# Interface replacements in a minibinder against a ChrR cupin-like protein

The target was a ChrR Cupin-like domain-containing protein from Gammaproteobacteria.

Target sequence: MKFEVIEQALAQWQAVPSERDISLTVFKDSLDSATRTGIRTRLVRFHPGGGTREIYTHDYHEEVYLIEGDQTEVAAPGRAAKTYGPGDYFFRAANTEHGPFHSERGCLLFEVHYY

Starting binder sequence: GALKRARRPLQRHLRELRLSLKRFIRIVSRRQRRRARAGNVAGAARDARQVSLGRKTLHYLEMVERKIAEAMQ

In silico complex, binder last:
């Protein structure tokens, strides 16, 4: 990637309007659900008190690396609550229910998506 | 599994991103020091934040590359 692309990605964060106090920036997004191909790499930031609103699924695989802070996956039917801290890694296979997530102190994630 | 099908394109992208982040960190670290010596405090502070974020990202990116390389063995 060119220098300007990296500088812009690290400087320009986009709010996720459907969620509470979450921003992201994308390094690469070639995901294509029609062909079930491609890759996405991004950083996701939960600002303090931020969180997602719903239980989600998606048709791609997700790997998440928690760089800073903490994040709690809220309990759901058949799934106990779980809190993640710095250095933690988790994998979510396609079509696996996950979330909602909350971060009281805020967190920073590196996310990798693929089919 | 799914990682098998995505492995080569993902590995190429992660390598490219890693090399790009290393170059970015080198360039911006030098710019930060130049700006600090010149008295540009705000610019140096912005550079320091970008370098910090880049280094944290690079660390975890290197871990991802190792996991994928091991899975290919």
């Amino acid at each position: 990637m060119k220098f300007e692309v990296i500088e812009q990605a690290l400087a320009q964060w986009q709010a996720v309007p459907s969620e509470r106090d979450i921003s992201l920036t994308v390094f690469k997004d070639s995901l294509d659900s029609a062909t079930r191909t491609g890759i996405r790499t991004r950083l996701v930031r939960f600002h303090p008190g931020g969180g997602t609103r719903e239980i989600y699924t998606h048709d791609y695989h997700e790997e998440v690396y928690l760089i800073e802070g903490d994040q709690t996956e809220v309990a759901a039917p058949g799934r106990a609550a779980k809190t993640y801290g710095p250095g933690d890694y988790f994998f979510r296979a396609a079509n696996t229910e996950h979330g909602p997530f909350h971060s009281e102190r805020g967190c920073l994630l590196f996310e990798v998506h693929y089919y | 599994g799914a990682l098998k099908r995505a492995r080569r394109p993902l590995q190429r992208h992660l390598r490219e991103l890693r090399l790009s982040l290393k170059r970015f960190i080198r360039i911006v670290s030098r710019r930060q020091r130049r700006r600090a010596r010149a008295g540009n405090v705000a610019g140096a502070a912005r550079d320091a934040r970008q370098v910090s974020l880049g280094r944290k990202t690079l660390h975890y990116l290197e871990m991802v590359e190792r996991k994928i390389a091991e899975a290919m063995q």

Every structure and binding outcome described here came from computation rather than experiment.

## The first helix and its target contacts

The first design combined L10->F and S20->Q. Binder L10 had rested on target I39, V112 and Y114, while binder S20 had touched target M1 and I6 and hydrogen-bonded to the M1 backbone. The predicted grip on the target was greatly loosened, and the starting binder remained the baseline. The phenylalanine kept the leucine's partners, but Q20 only touched M1, and both it and binder R23 lacked the earlier backbone hydrogen bonds. Crowding at position 10 or the lost bonds could have been responsible.

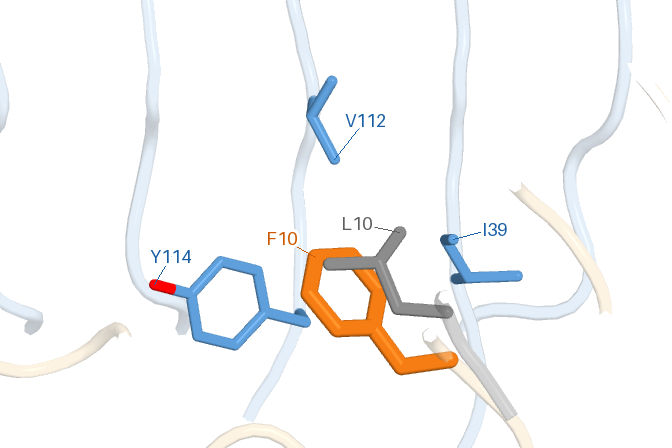
L10->F beside target I39, V112 and Y114, with the old side chain in gray, the new one in orange and target residues in blue. Here and below, any dashes link polar atoms that lie close in one sampled model; a bond that most other predictions lack is treated as absent in the text.

The next design carried A2->I and I27->V, at positions that had contacted target H61 and F3, respectively. Predicted affinity turned out essentially unchanged, and neither replacement was kept. Binder I2 found no lasting partner and V27 still reached F3, while binder R23 again lost its bond to target M1. That bond therefore seemed dispensable.

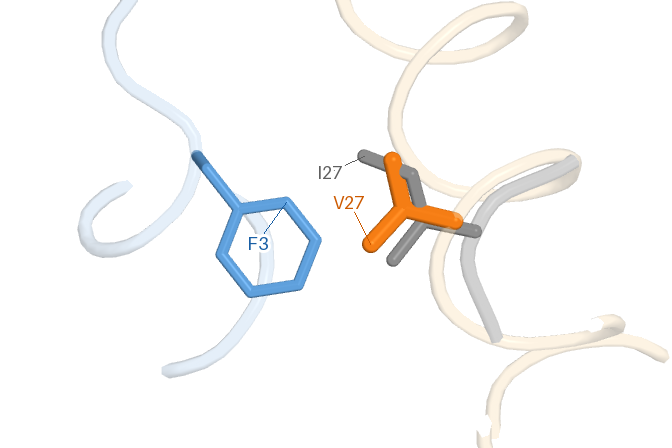
I27->V beside target F3.

A6->L enlarged a binder residue that had lain against target Y114. The variant was computed to bind about as tightly as the baseline, which was retained. The leucine left Y114 and only grazed target Y115, so its extra hydrophobic surface apparently went unused.

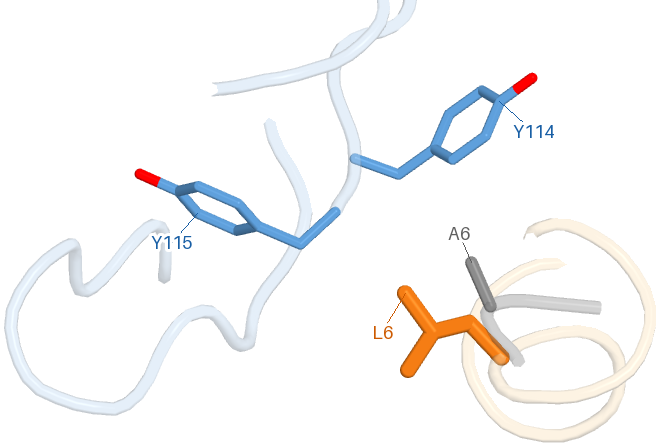
A6->L with target Y114 and Y115.

L10->V shortened the binder side chain facing target I39, V112 and Y114. The replacement merited attention because it improved predicted binding, and it entered the baseline. Valine kept I39 and Y114 but gave up V112. Nearby, binder L3 gained target H61 and F91, and binder R7 formed a salt bridge with target E63. The smaller side chain probably let this end of the helix settle against the target's strands.

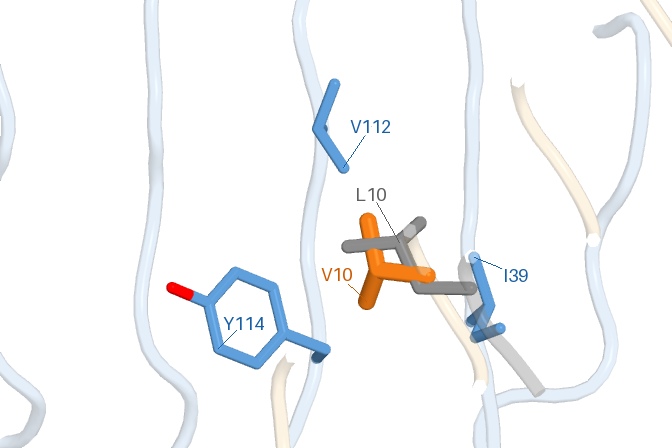
L10->V with target I39, V112 and Y114.

P9->T and L21->G altered binder residues that had made only faint contact, the proline with target I39 and the leucine with target I6 and L10. Modelled affinity was sharply reduced, and the pair was discarded. The binder shifted, with T9 lying against I39, its L3 leaving target H61, and its R7 exchanging target Y114 for Y89. Glycine may have destabilized the helix and removed supporting bulk, although its effect was not separated from that of the threonine.

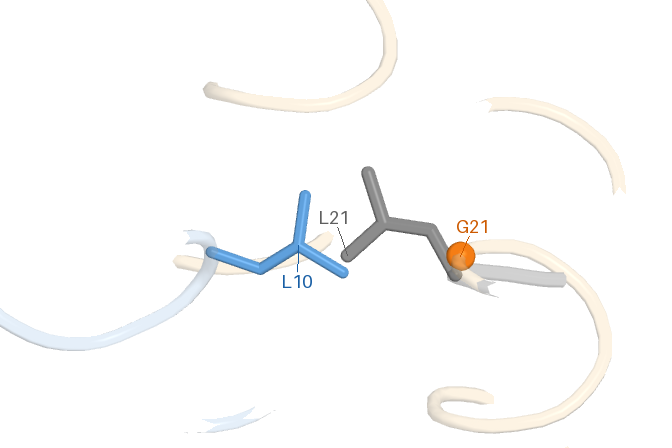
L21->G near target L10, with the old binder superimposed on the new pose.

L17->Y and V28->F introduced aromatic rings where binder L17 had contacted target M1, F27 and F110, and binder V28 had contacted target F3. Bearing both, the binder was predicted to bind far less strongly, and the baseline stood. No reliable placement on the target emerged, so new contacts could not be assigned. One or both rings may have been too large for the space available.

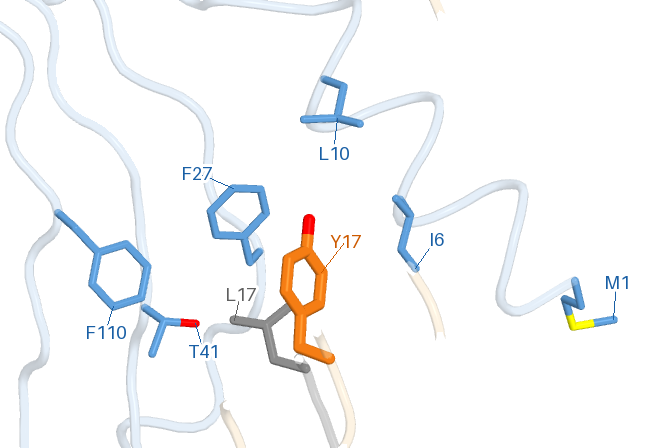
L17->Y among target M1, I6, L10, F27, T41 and F110.

## The second helix and the target's N-terminal helix

V64->D placed a charge on the binder's second helix, where valine had met target Y65 and F110. The modelled grip stayed much as it was, and the replacement was not adopted. The aspartate had no persistent partner, while binder I68 and A71 took over from K67 against target Y89. These neighbouring adjustments may have offset the lost hydrophobic contact.

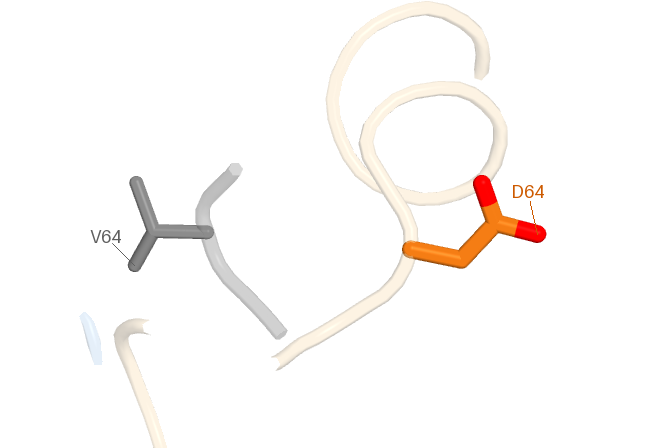
V64->D, with the old binder superimposed on the new pose and no target residue near enough to be drawn.

R46->H and Q50->L were made together. Binder R46 had lacked a stable partner, and Q50 had hydrogen-bonded to the backbone of target E7. Computed affinity came out higher, and both replacements joined the baseline. Binder L50 lay against target L10 and A11, whereas H46 merely brushed A11. Covering this nonpolar patch plausibly outweighed both the lost hydrogen bond and a new approach of binder D47 to the like-charged E7, though neither replacement was tested alone.

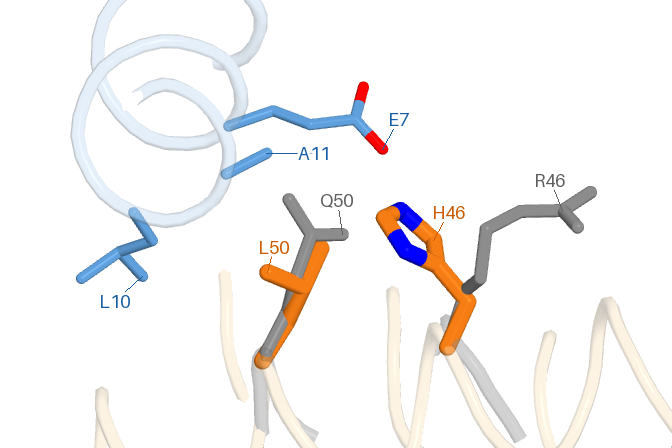
Q50->L and R46->H with target E7, L10 and A11.

V28->M lengthened a binder side chain that had touched target F3. The resulting complex was predicted to be about as tight as the baseline, so valine stayed. Methionine met the same ring and gained no other partner, suggesting that extra reach offered little here.

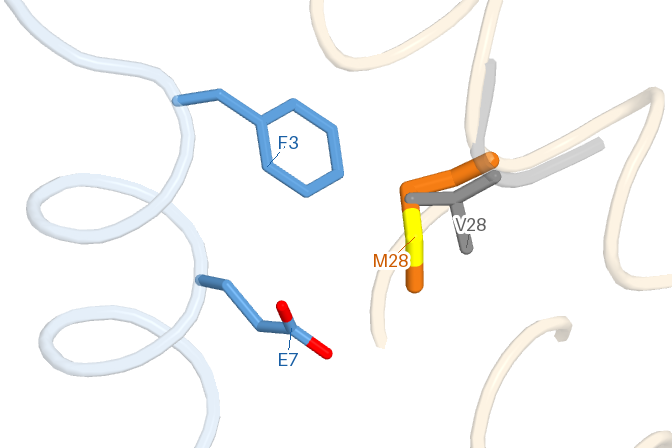
V28->M with target F3 and E7.

## Both helices along the target's strands

P9->V replaced the binder proline that had skimmed target I39. The change was notable because it impaired predicted binding, and it was dropped. Valine made no sustained contact with the target, but so small a difference hardly explained the result. Proline may instead have given the helix a local shape suited to this surface, which would also fit the earlier design containing threonine.

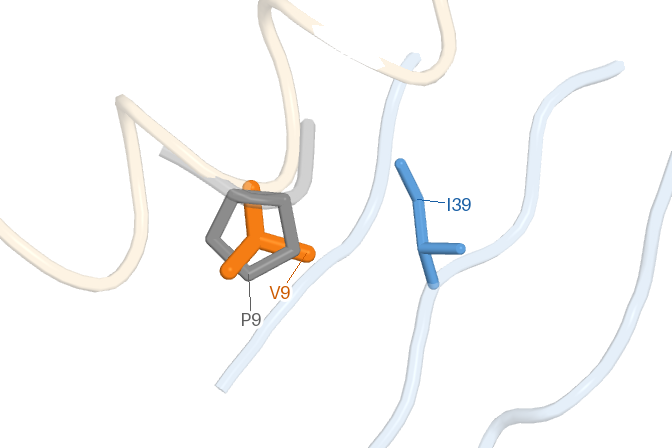
P9->V beside target I39.

L3->F and V64->W enlarged binder residues that had contacted target H61 and F91, and target Y65 and F110, respectively. Expected affinity was reduced, and the baseline was kept. The new phenylalanine had no regular partner, and the tryptophan only grazed target E63. Binder Y60 also moved from target G87 to F110. Neither ring appeared to fit where its aliphatic predecessor had, and either could have caused the loss.

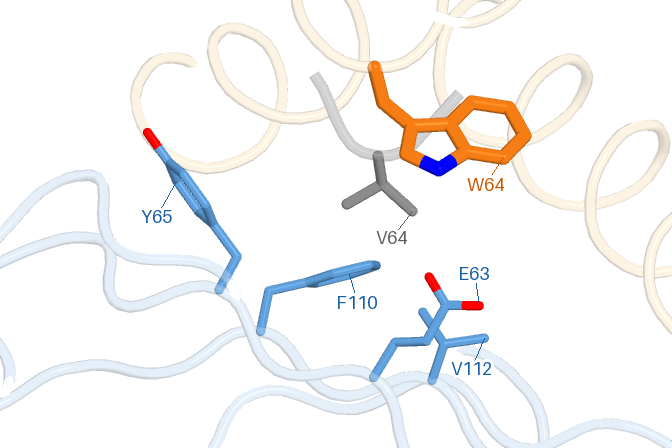
V64->W with target E63, Y65, F110 and V112.

L50->F was paired with Y60->R. Binder L50 had covered target L10 and A11, and binder Y60 had lain against target Y65, I67 and G87. With these replacements the binder was modelled to bind less strongly, and neither was retained. Both new residues kept the old partners, F50 adding target E7 and R60 a hydrogen bond to the backbone of target L66, but binder L53 lost target L43. The ring may have lifted the helix, or partly burying arginine may have cost more than its bond returned.

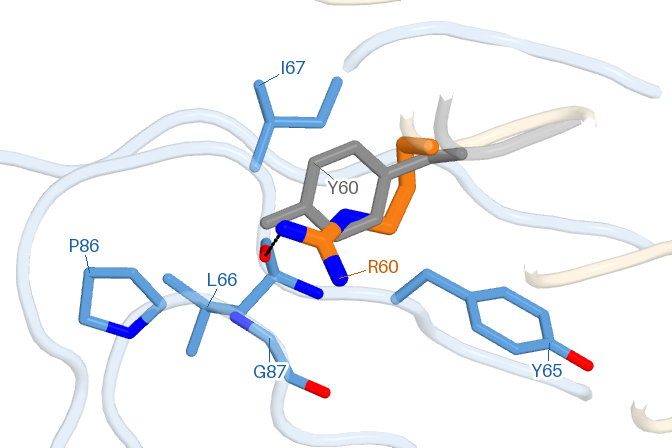
Y60->R with target Y65, L66, I67, P86 and G87.

L17->V trimmed the binder residue lying against target M1, F27 and F110. The predicted hold on the target remained about the same, and leucine stayed in the baseline. Valine contacted target F27 and K28, while binder R7, L14 and E16 gained target F91, V112 and M1, respectively, and binder I68 left target E63. The interface seemed to compensate by redistributing its packing.

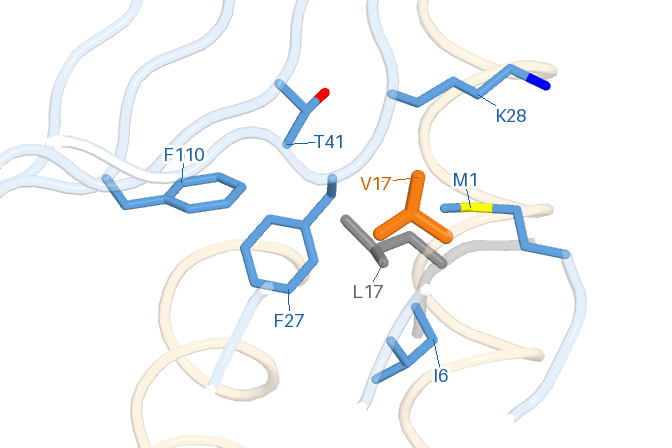
L17->V among target M1, I6, F27, K28, T41 and F110.

Another design combined L17->V with L61->A. Both binder leucines had touched target F110, and L17 had also reached target M1 and F27. Computed affinity again turned out little changed, leaving the baseline in place. Binder V17 now only brushed M1, but A61 still reached F110 and was joined there by binder Y60. Neither position appeared to need the full length of leucine.

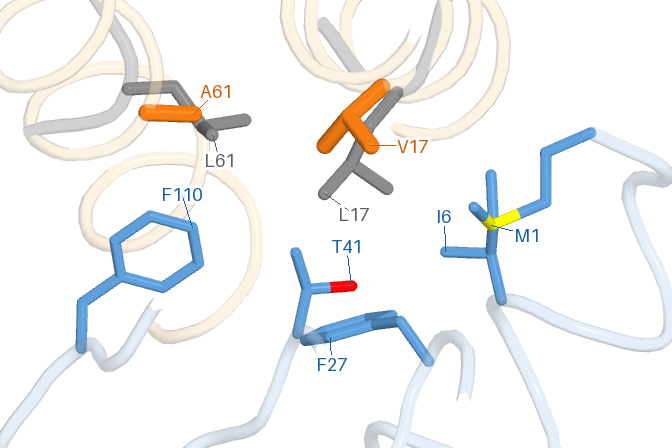
L17->V and L61->A with target M1, I6, F27, T41 and F110.

V10->E and L21->Y changed the binder valine resting on target I39 and Y114 and the leucine lightly touching target I6 and L10. This complex was predicted to be much weaker than the baseline and was set aside. The glutamate kept I39 and hydrogen-bonded to the backbone of target G38 but left Y114, while the tyrosine met target I6 and F27. Binder L3 lost target H61 and F91, and binder A6 lost Y114. A charge at a hydrophobic site may have displaced the start of the helix, although the tyrosine's bulk could also have contributed.

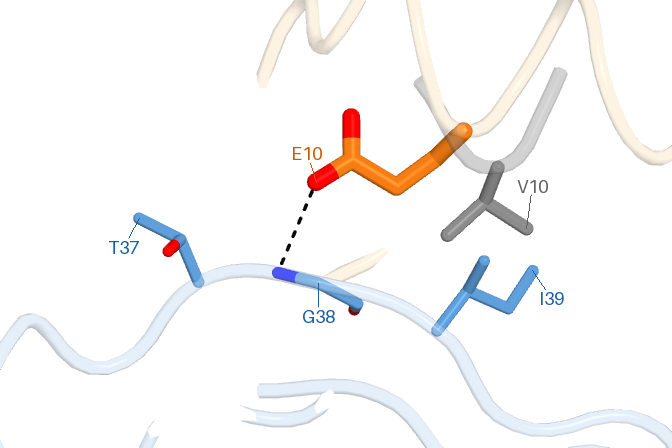
V10->E with target T37, G38 and I39, the old binder being superimposed on the new pose.

## The surfaces around target Y65 and E7

Y60->A and L61->V reduced adjacent binder side chains. The tyrosine had contacted target Y65, I67 and G87, and the leucine target F110. The pair deserved notice because it improved modelled binding, and this design became the baseline. Binder A60 lay against Y65, I67 and F110, and V61 kept F110. Binder H59 now touched and hydrogen-bonded to Y65, which binder V64 had left, and binder R7 gained target F91. Less bulk probably allowed the helix a closer seat, though the gain could not be assigned to either replacement alone.

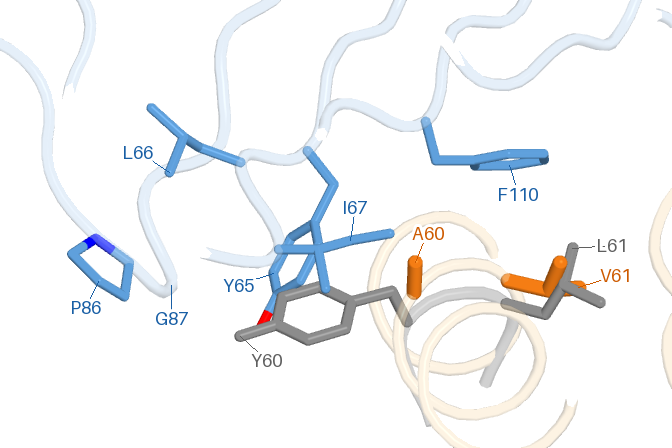
Y60->A and L61->V with target Y65, L66, I67, P86, G87 and F110.

L21->I was combined with R31->Y. Binder L21 had skimmed target I6, and binder R31 had formed a salt bridge with target E7. Bearing both replacements, the binder was expected to bind with similar strength, and neither was kept. Isoleucine made fuller contact with I6, while tyrosine gave up the salt bridge and only grazed target F3. Binder T57 gained target L43, and binder D47 no longer lay near E7, so gains and losses may have cancelled.

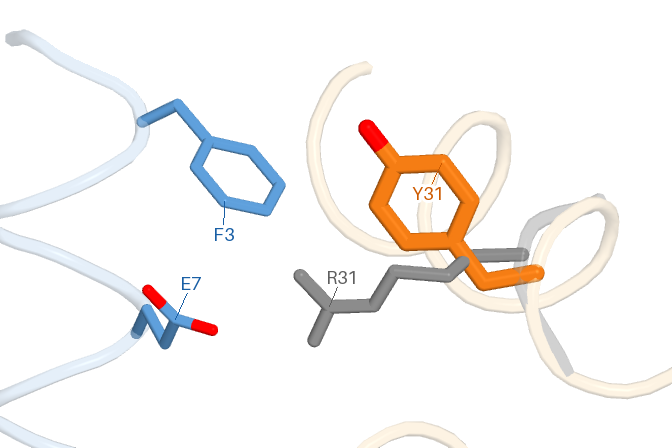
R31->Y with target F3 and E7.

## The interface as a whole

The best design carried L10->V, R46->H, Q50->L, Y60->A and L61->V, and was predicted to bind far more tightly than the starting binder.

Final binder sequence: GALKRARRPVQRHLRELRLSLKRFIRIVSRRQRRRARAGNVAGAAHDARLVSLGRKTLHAVEMVERKIAEAMQ

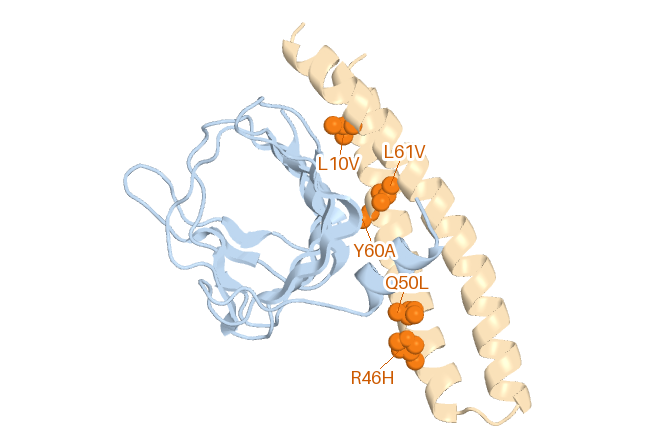
The final complex, with the target in pale blue, the binder in pale orange and side chains differing from the start as orange spheres.

The predictions favored a largely hydrophobic binder face with compact side chains against the target's strands. On the first helix, L3, A6 and V10 surrounded target Y114, and L17 met target F27 and F110. On the second, A60 and V61 suited the surface formed by target Y65, I67 and F110. The target's N-terminal helix accepted larger nonpolar groups, with binder F24 spanning target F3, I6, E7 and L10, and binder L50 and L53 also covering that leucine.

Polar contacts complemented this core: salt bridges from binder R7 and K56 to target E63 and E68, and hydrogen bonds from binder H13, S20 and H59 to target T41, the M1 backbone and Y65, respectively. Their individual contributions, like those of F24 and L53, were not isolated.

The predictions also favored keeping binder P9, while smaller aliphatic residues were tolerated at binder positions 17, 27 and 61. They disfavored designs with aromatic rings at binder positions 3, 10, 17, 21, 28, 50 or 64, glutamate at 10, glutamine at 20, glycine at 21 or arginine at 60, although each of these cautions rested on paired replacements. Overall, modest nonpolar side chains gave better predicted binding than added bulk.